Scientist: What surface does this nanobody cover on its target, the ribosomal silencing factor RsfS from Veillonella?

Target: MKEKQDIKKITLALAQAGFDKKGTDIEIMDLEGLSSLADYFVLVSASNVKQAQSIADEIEDKGAEEGVTVLHREGYHEGEWILLDFGDIICHVFGGKETRTFYGLEQLWSDAARVEFVGA

Starting binder: ELQLVESGGGLVQAGGSLTVSCAASGFTFSLYSVGWSRQAPGKERELVAMISDDGITRYADTVEGRFTISRDNAKNTLYLQMNSLKPEDTAMYYCVATRLYVPNNRYRITIYWGQGTQVTVSG

A model of the two together, with the target as the first chain:
């Protein structure tokens, strides 16, 4: 059982894991009222495929520390767009900013409230 | 059988033009965002152009104004018109198709890559 507040704390921890591996442009989108399939998207940009994979590894490790496991992972080997599905939280790691801009998740979900994240 | 097959690569002089194309089969092409990625020897792949399923285009700064991406959903074909080519554009050009979708109430992505077509710009 995970309440919305608990999921938000975990989401912030996953975002911090992305920041710790030098991810940039980290955004958290609150999907309340927009999707019944997940509570949050976390978006992280990497400068290249190798860094995208490193960020994804750190996010997965942080999830395990917080008691959430990756239910499935996609795109890891190519590293252009890596999806980590934690159930209530979906993390998107992009191997380049152009890839992220092209797919336009921020525009597609422009009505989603943003959760403030300031990496420490 | 799902396939992305690039063609149209070749040798061209600096300042010249070339069109590469990508024929898609085995999936519903119109549902995918599609684009071109390139990789020069010893360098990482870089996205150069993409066109969404609803027709929105994006370009890398290094090719904007010189390259034009387009798609023909009736023919399941993606195109890249490359003008004012430079030696720096020399690379293997790969077709890529991507979709974020929700089968069985889970967010999924699908990414398909072609085998590439070589573009070499001399001079």
């Amino acid at each position: 059982m995970k309440e919305k507040q608990d999921i938000k704390k975990i989401t912030l921890a996953l975002a911090q894991a992305g920041f710790d591996k030098k991810g940039t442009d980290i955004e958290i989108m609150d999907l309340e009222g927009l999707s019944s399939l997940a509570d949050y998207f976390v978006l992280v940009s990497a400068s290249n495929v190798k860094q995208a994979q490193s960020i994804a590894d750190e996010i997965e490790d942080k999830g395990a520390e917080e008691g959430v496991t990756v239910l499935h992972r996609e795109g890891y080997h190519e590293g252009e767009w890596i999806l980590l599905d934690f159930g209530d939280i979906i993390c998107h790691v992009f191997g380049g900013k152009e890839t992220r801009t092209f797919y336009g998740l921020e525009q597609l979900w422009s009505d989603a409230a943003r959760v403030e994240f300031v990496g420490a | 059988e799902l396939q992305l097959v690039e063609s149209g690569g070749g040798l061209v002089q600096a300042g010249g033009s070339l069109t590469v194309s990508c024929a898609a089969s085995g999936f519903t092409f119109s549902l995918y965002s599609v684009g071109w990625s390139r990789q020069a020897p010893g360098k990482e792949r870089e996205l150069v152009a993409m066109i969404s399923d609803d027709g929105i285009t994006r370009y890398a700064d290094t090719v904007e104004g010189r390259f034009t991406i387009s798609r023909d959903n009736a023919k399941n074909t993606l195109y890249l018109q490359m003008n004012s080519l430079k030696p720096e554009d020399t690379a293997m050009y790969y077709c890529v198709a991507t979709r974020l979708y929700v089968p069985n109430n889970r967010y999924r992505i699908t990414i398909y890559w072609g085998q590439g077509t070589q573009v070499t710009v001399s001079g």

Colleague: It covers strands bearing target F41, W81 and L83, helical residues including F102 and Y103, and nearby loops, mostly through CDR3. The structures are predictions, and the outcomes come from scoring their interfaces, not from measurement. Numbering runs sequentially along each chain, without an antibody scheme.

Scientist: What does P to A at binder position 103 do?

Colleague: Predicted binding is improved, making this the running best. Neither residue holds a steady target contact, but binder L100 gains target F41 and H92 while binder N105 leaves target L37. Removing proline may let CDR3 settle differently.

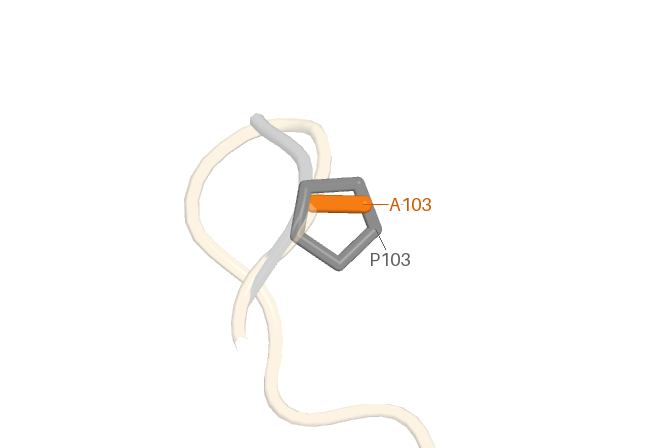
P to A at binder position 103, old side chain gray and new orange, with no target residue (blue in close-ups) near enough to draw. Here and below, any dashes link polar atoms that lie close in one sampled model; the description keeps to bonds found in a majority of the models.

Scientist: And R to H at position 58 with T to Y at 98?

Colleague: That variant is inferior by the score. Position 58, in CDR2, still touches target T101. The CDR3 tyrosine keeps target Y103 and adds packing and a hydrogen bond with F102, so these contacts don't explain the decline.

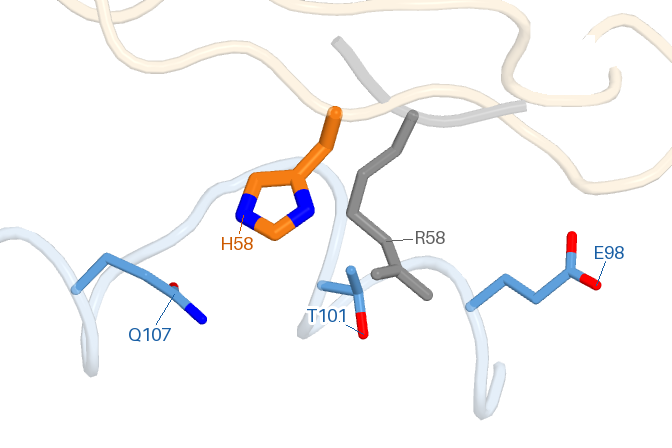
R to H at binder position 58, with target E98, T101 and Q107.

Scientist: What about L to W at position 100?

Colleague: It is predicted to boost binding and is carried forward. This CDR3 residue keeps target F41, W81 and H92 and now reaches L105, L108 and W109. The broad ring probably fills this largely hydrophobic patch better than leucine.

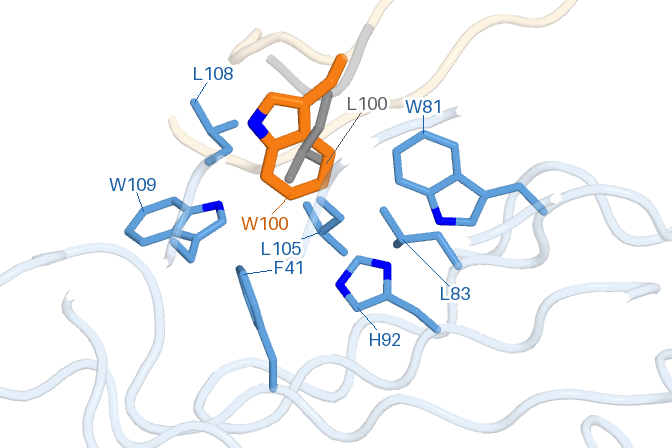
L to W at binder position 100, with target F41, W81, H92 and L105.

Scientist: Then W to F at position 100 with I to M at 111?

Colleague: The pair is superior by the score, and both stay. Phenylalanine gives up target L108 and W109 but retains the rest of the patch. Methionine, also in CDR3, rests against target E80 and Y103, which isoleucine only grazes. Either mutation could account for the gain.

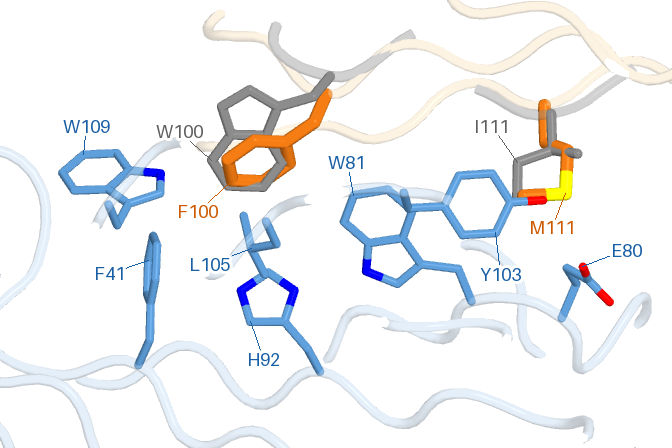
W to F at binder position 100 and I to M at 111, with target F41, E80, W81 and Y103.

Scientist: How about I to R at position 109 with M to K at 111?

Colleague: Predicted binding is greatly reduced. Both new CDR3 residues form salt bridges with target E78, and lysine also with E80, while binder R45 loses its own bridge to E78. Placing charges against target W81, L83 and Y103 may cost more than the bridges repay.

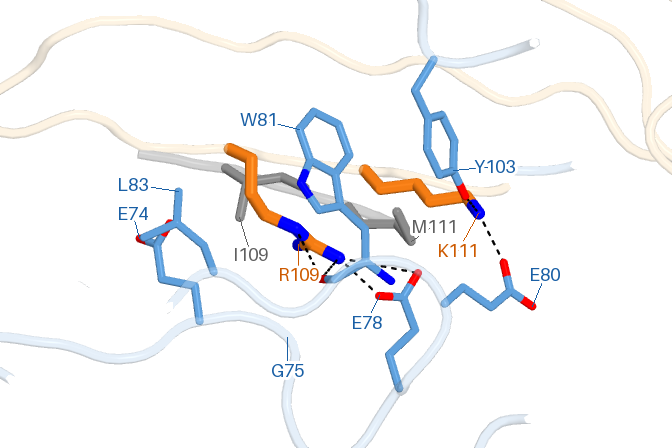
I to R at binder position 109 and M to K at 111, with target E78, E80, W81 and Y103.

Scientist: And Y to I at position 59 with R to Y at 106?

Colleague: Together they are expected to reduce affinity. Position 59, in CDR2, only brushes target F102 either way. In CDR3, tyrosine keeps target H72 but loses arginine's salt bridge to D85 and hydrogen bond to the G87 backbone, the likelier cause.

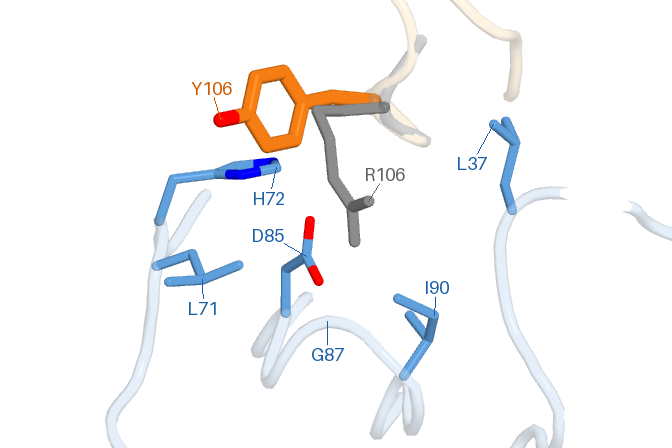
R to Y at binder position 106, with target H72, D85 and G87.

Scientist: What happens with V to Y at position 96?

Colleague: It is far inferior by the score. At the base of CDR3, tyrosine presses against target Y103, which valine hardly reaches, and binder M50 loses its contact there. The ring may crowd its neighbours.

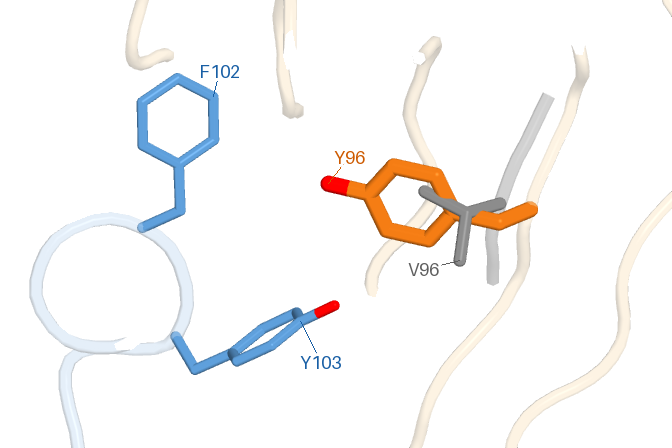
V to Y at binder position 96, with target F102 and Y103.

Scientist: And R to T at position 58 with I to H at 109?

Colleague: This variant is predicted to diminish binding sharply. Threonine keeps target F102, while histidine keeps isoleucine's contacts and adds a hydrogen bond to the target W81 backbone. No lost contact explains it, though a polar ring may sit poorly against target W81 and L83.

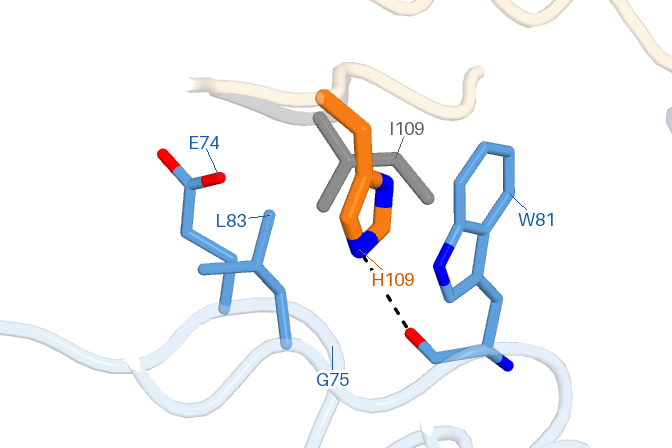
I to H at binder position 109, with target E74, W81 and L83.

Scientist: What about M to L at position 111?

Colleague: Predicted binding is reduced. Leucine holds target Y103 but loses E80, suggesting that methionine's longer, flexible chain spans the two better.

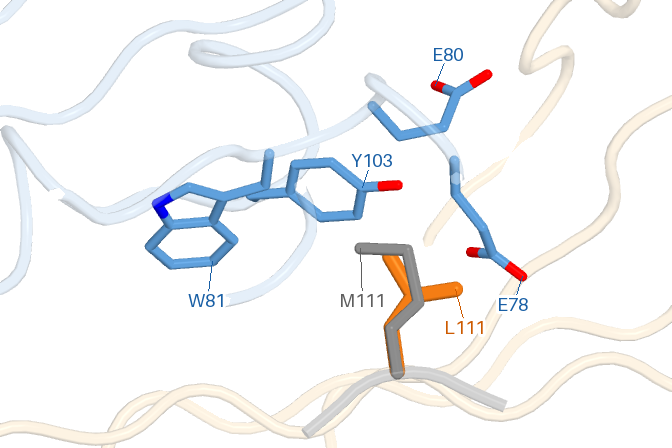
M to L at binder position 111, with target E80 and Y103.

Scientist: And R to S at position 58?

Colleague: Predicted binding is essentially unchanged, so arginine stays. Serine still touches target F102, which suggests that arginine's charge and length matter little here.

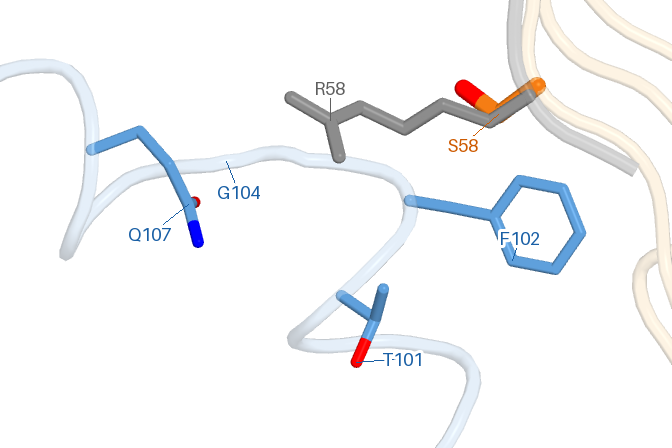
R to S at binder position 58, with target T101 and F102.

Scientist: How does F to S at position 100 with I to M at 109 fare?

Colleague: It is expected to reduce affinity greatly. The binder cannot be placed reliably, so its new contacts are unknown. Small, polar serine plausibly leaves the patch around target F41 and W81 unfilled, although this variant doesn't separate the mutations.

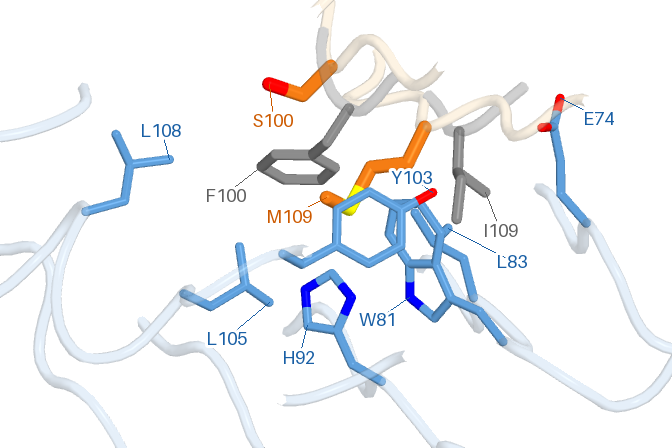
F to S at binder position 100 and I to M at 109, with target W81, L83 and H92.

Scientist: And I to N at position 109?

Colleague: By the score, it is far inferior. Asparagine keeps the backbone hydrogen bond to target E74 and adds one to the W81 backbone, but no longer packs against E74. Its amide lies on target W81 and L83, where burying a polar group is probably costly.

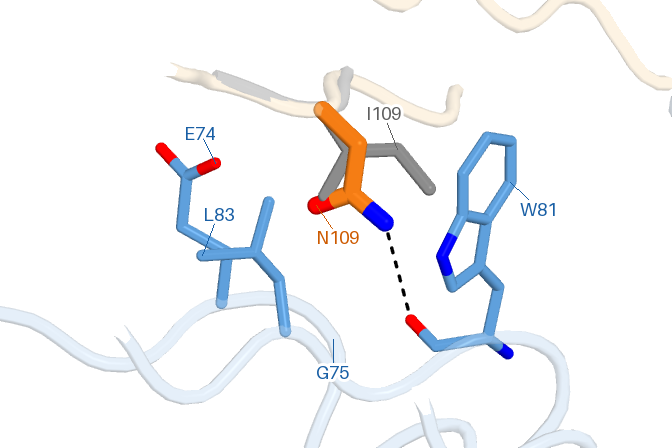
I to N at binder position 109, with target E74, W81 and L83.

Scientist: What about V to Y at position 96 with Y to I at 107?

Colleague: Predicted binding is much reduced. Tyrosine at 96 again meets target Y103. Isoleucine, in CDR3, keeps target L37, F41 and I90 but loses W109 and the hydrogen bond to S35. The mutation at 96 is very costly alone, so isoleucine's share is unclear.

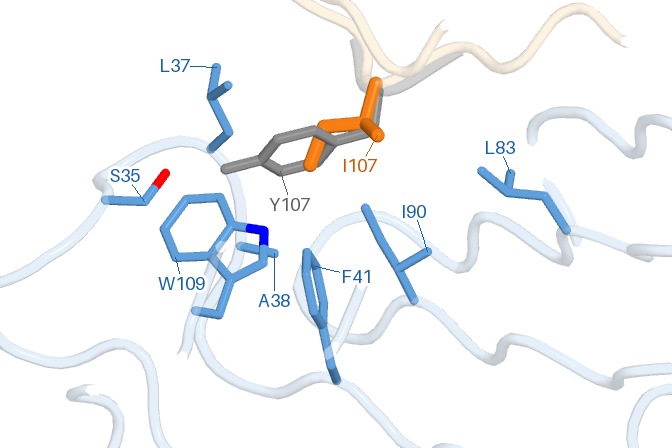
Y to I at binder position 107, with target S35, L37, F41 and W109.

Scientist: And T to Y at position 98 with V to Y at 102?

Colleague: The pair is predicted to diminish binding severely. In the running best, these CDR3 residues touch target Y103 and L37 respectively, but the variant yields no trustworthy arrangement. Excess bulk is possible, though there are no contacts to confirm it.

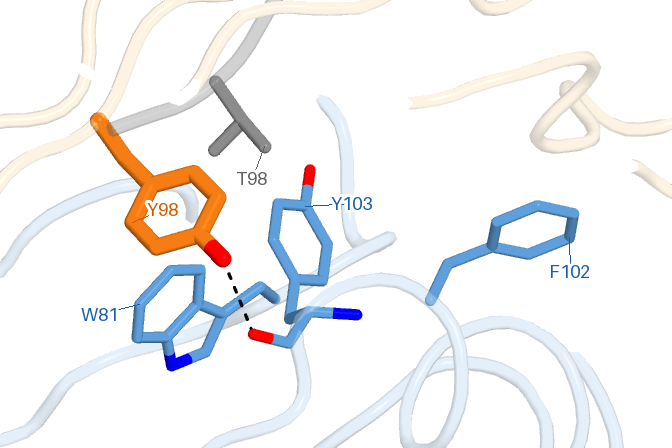
T to Y at binder position 98, with target W81, F102 and Y103.

Scientist: How about T to L at position 98 with I to L at 109?

Colleague: This is expected to enhance affinity and becomes the running best. Leucine at 98 keeps target Y103 and adds W81, plausibly suiting those rings better than polar threonine. Leucine at 109 stops packing against target E74 but keeps its backbone bond there, along with W81 and L83. Binder F100 also gains a backbone hydrogen bond to target Y103. Neither mutation can take sole credit.

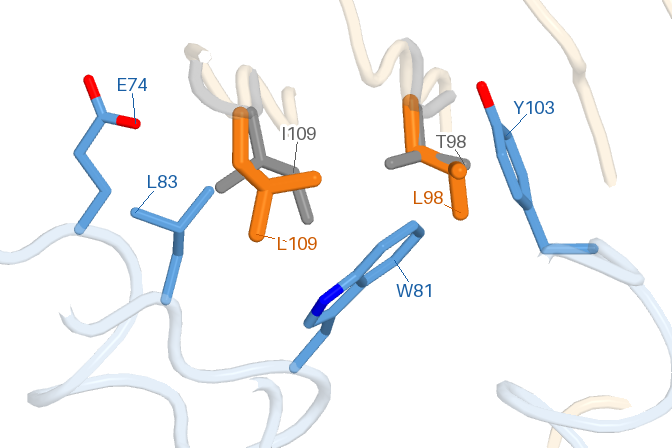
T to L at binder position 98 and I to L at 109, with target E74, W81, L83 and Y103.

Scientist: Then L to M at position 109?

Colleague: The two are comparable by the score, and leucine stays. Methionine makes the same contacts with target E74, W81 and L83, so either nonpolar chain seems to serve.

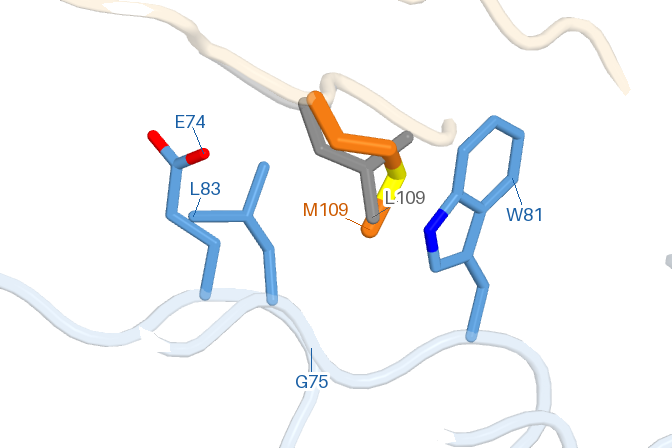
L to M at binder position 109, with target E74, W81 and L83.

Scientist: And Y to S at position 107?

Colleague: Predicted binding is sharply reduced. Serine keeps only the backbone hydrogen bond to target H72, losing the bond to S35 and packing against L37, A38, F41, I90 and W109. Binder R106 also loses target D85 and G87, so the ring probably both fills this site and steadies its neighbour.

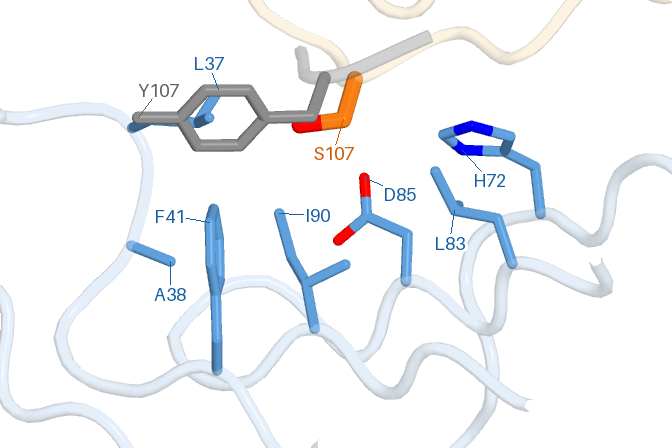
Y to S at binder position 107, with target L37, F41, H72 and I90.

Scientist: Which variant ranks highest overall?

Colleague: The one carrying L98, F100, A103, L109 and M111, which is far superior to the start by the score and has a confidently predicted interface.

Its sequence: ELQLVESGGGLVQAGGSLTVSCAASGFTFSLYSVGWSRQAPGKERELVAMISDDGITRYADTVEGRFTISRDNAKNTLYLQMNSLKPEDTAMYYCVALRFYVANNRYRLTMYWGQGTQVTVSG

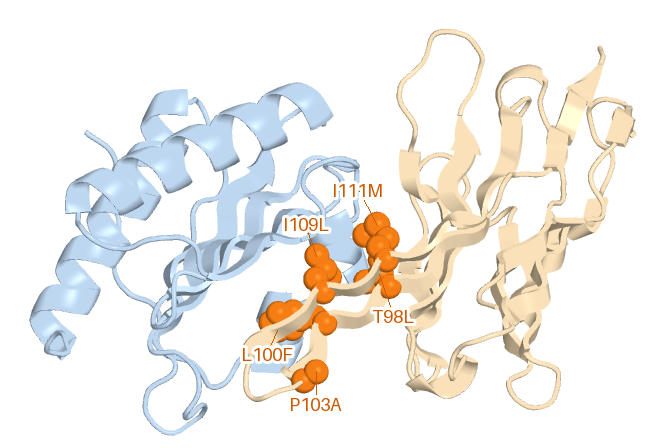
The whole complex, target pale blue and binder pale orange, with side chains that differ from the start as orange spheres.

Scientist: So what does this target want from a binder?

Colleague: The predictions favor a CDR3 that covers the hydrophobic surface around target F41, W81 and Y103. On the binder, that means an aromatic ring at 100, tyrosine at 107, a nonpolar chain at 109 and methionine over leucine at 111. Leucine at 98 and arginine at 106, facing target D85, also look favorable, though only paired mutations support them. Backbone hydrogen bonds from binder 107 and 109 hold the loop along a target strand, while 58 tolerates serine.

The predictions disfavor small polar replacements for the aromatic anchors, tyrosine at 96 and perhaps 98, and polar or charged side chains at 109, even when these add hydrogen bonds or salt bridges.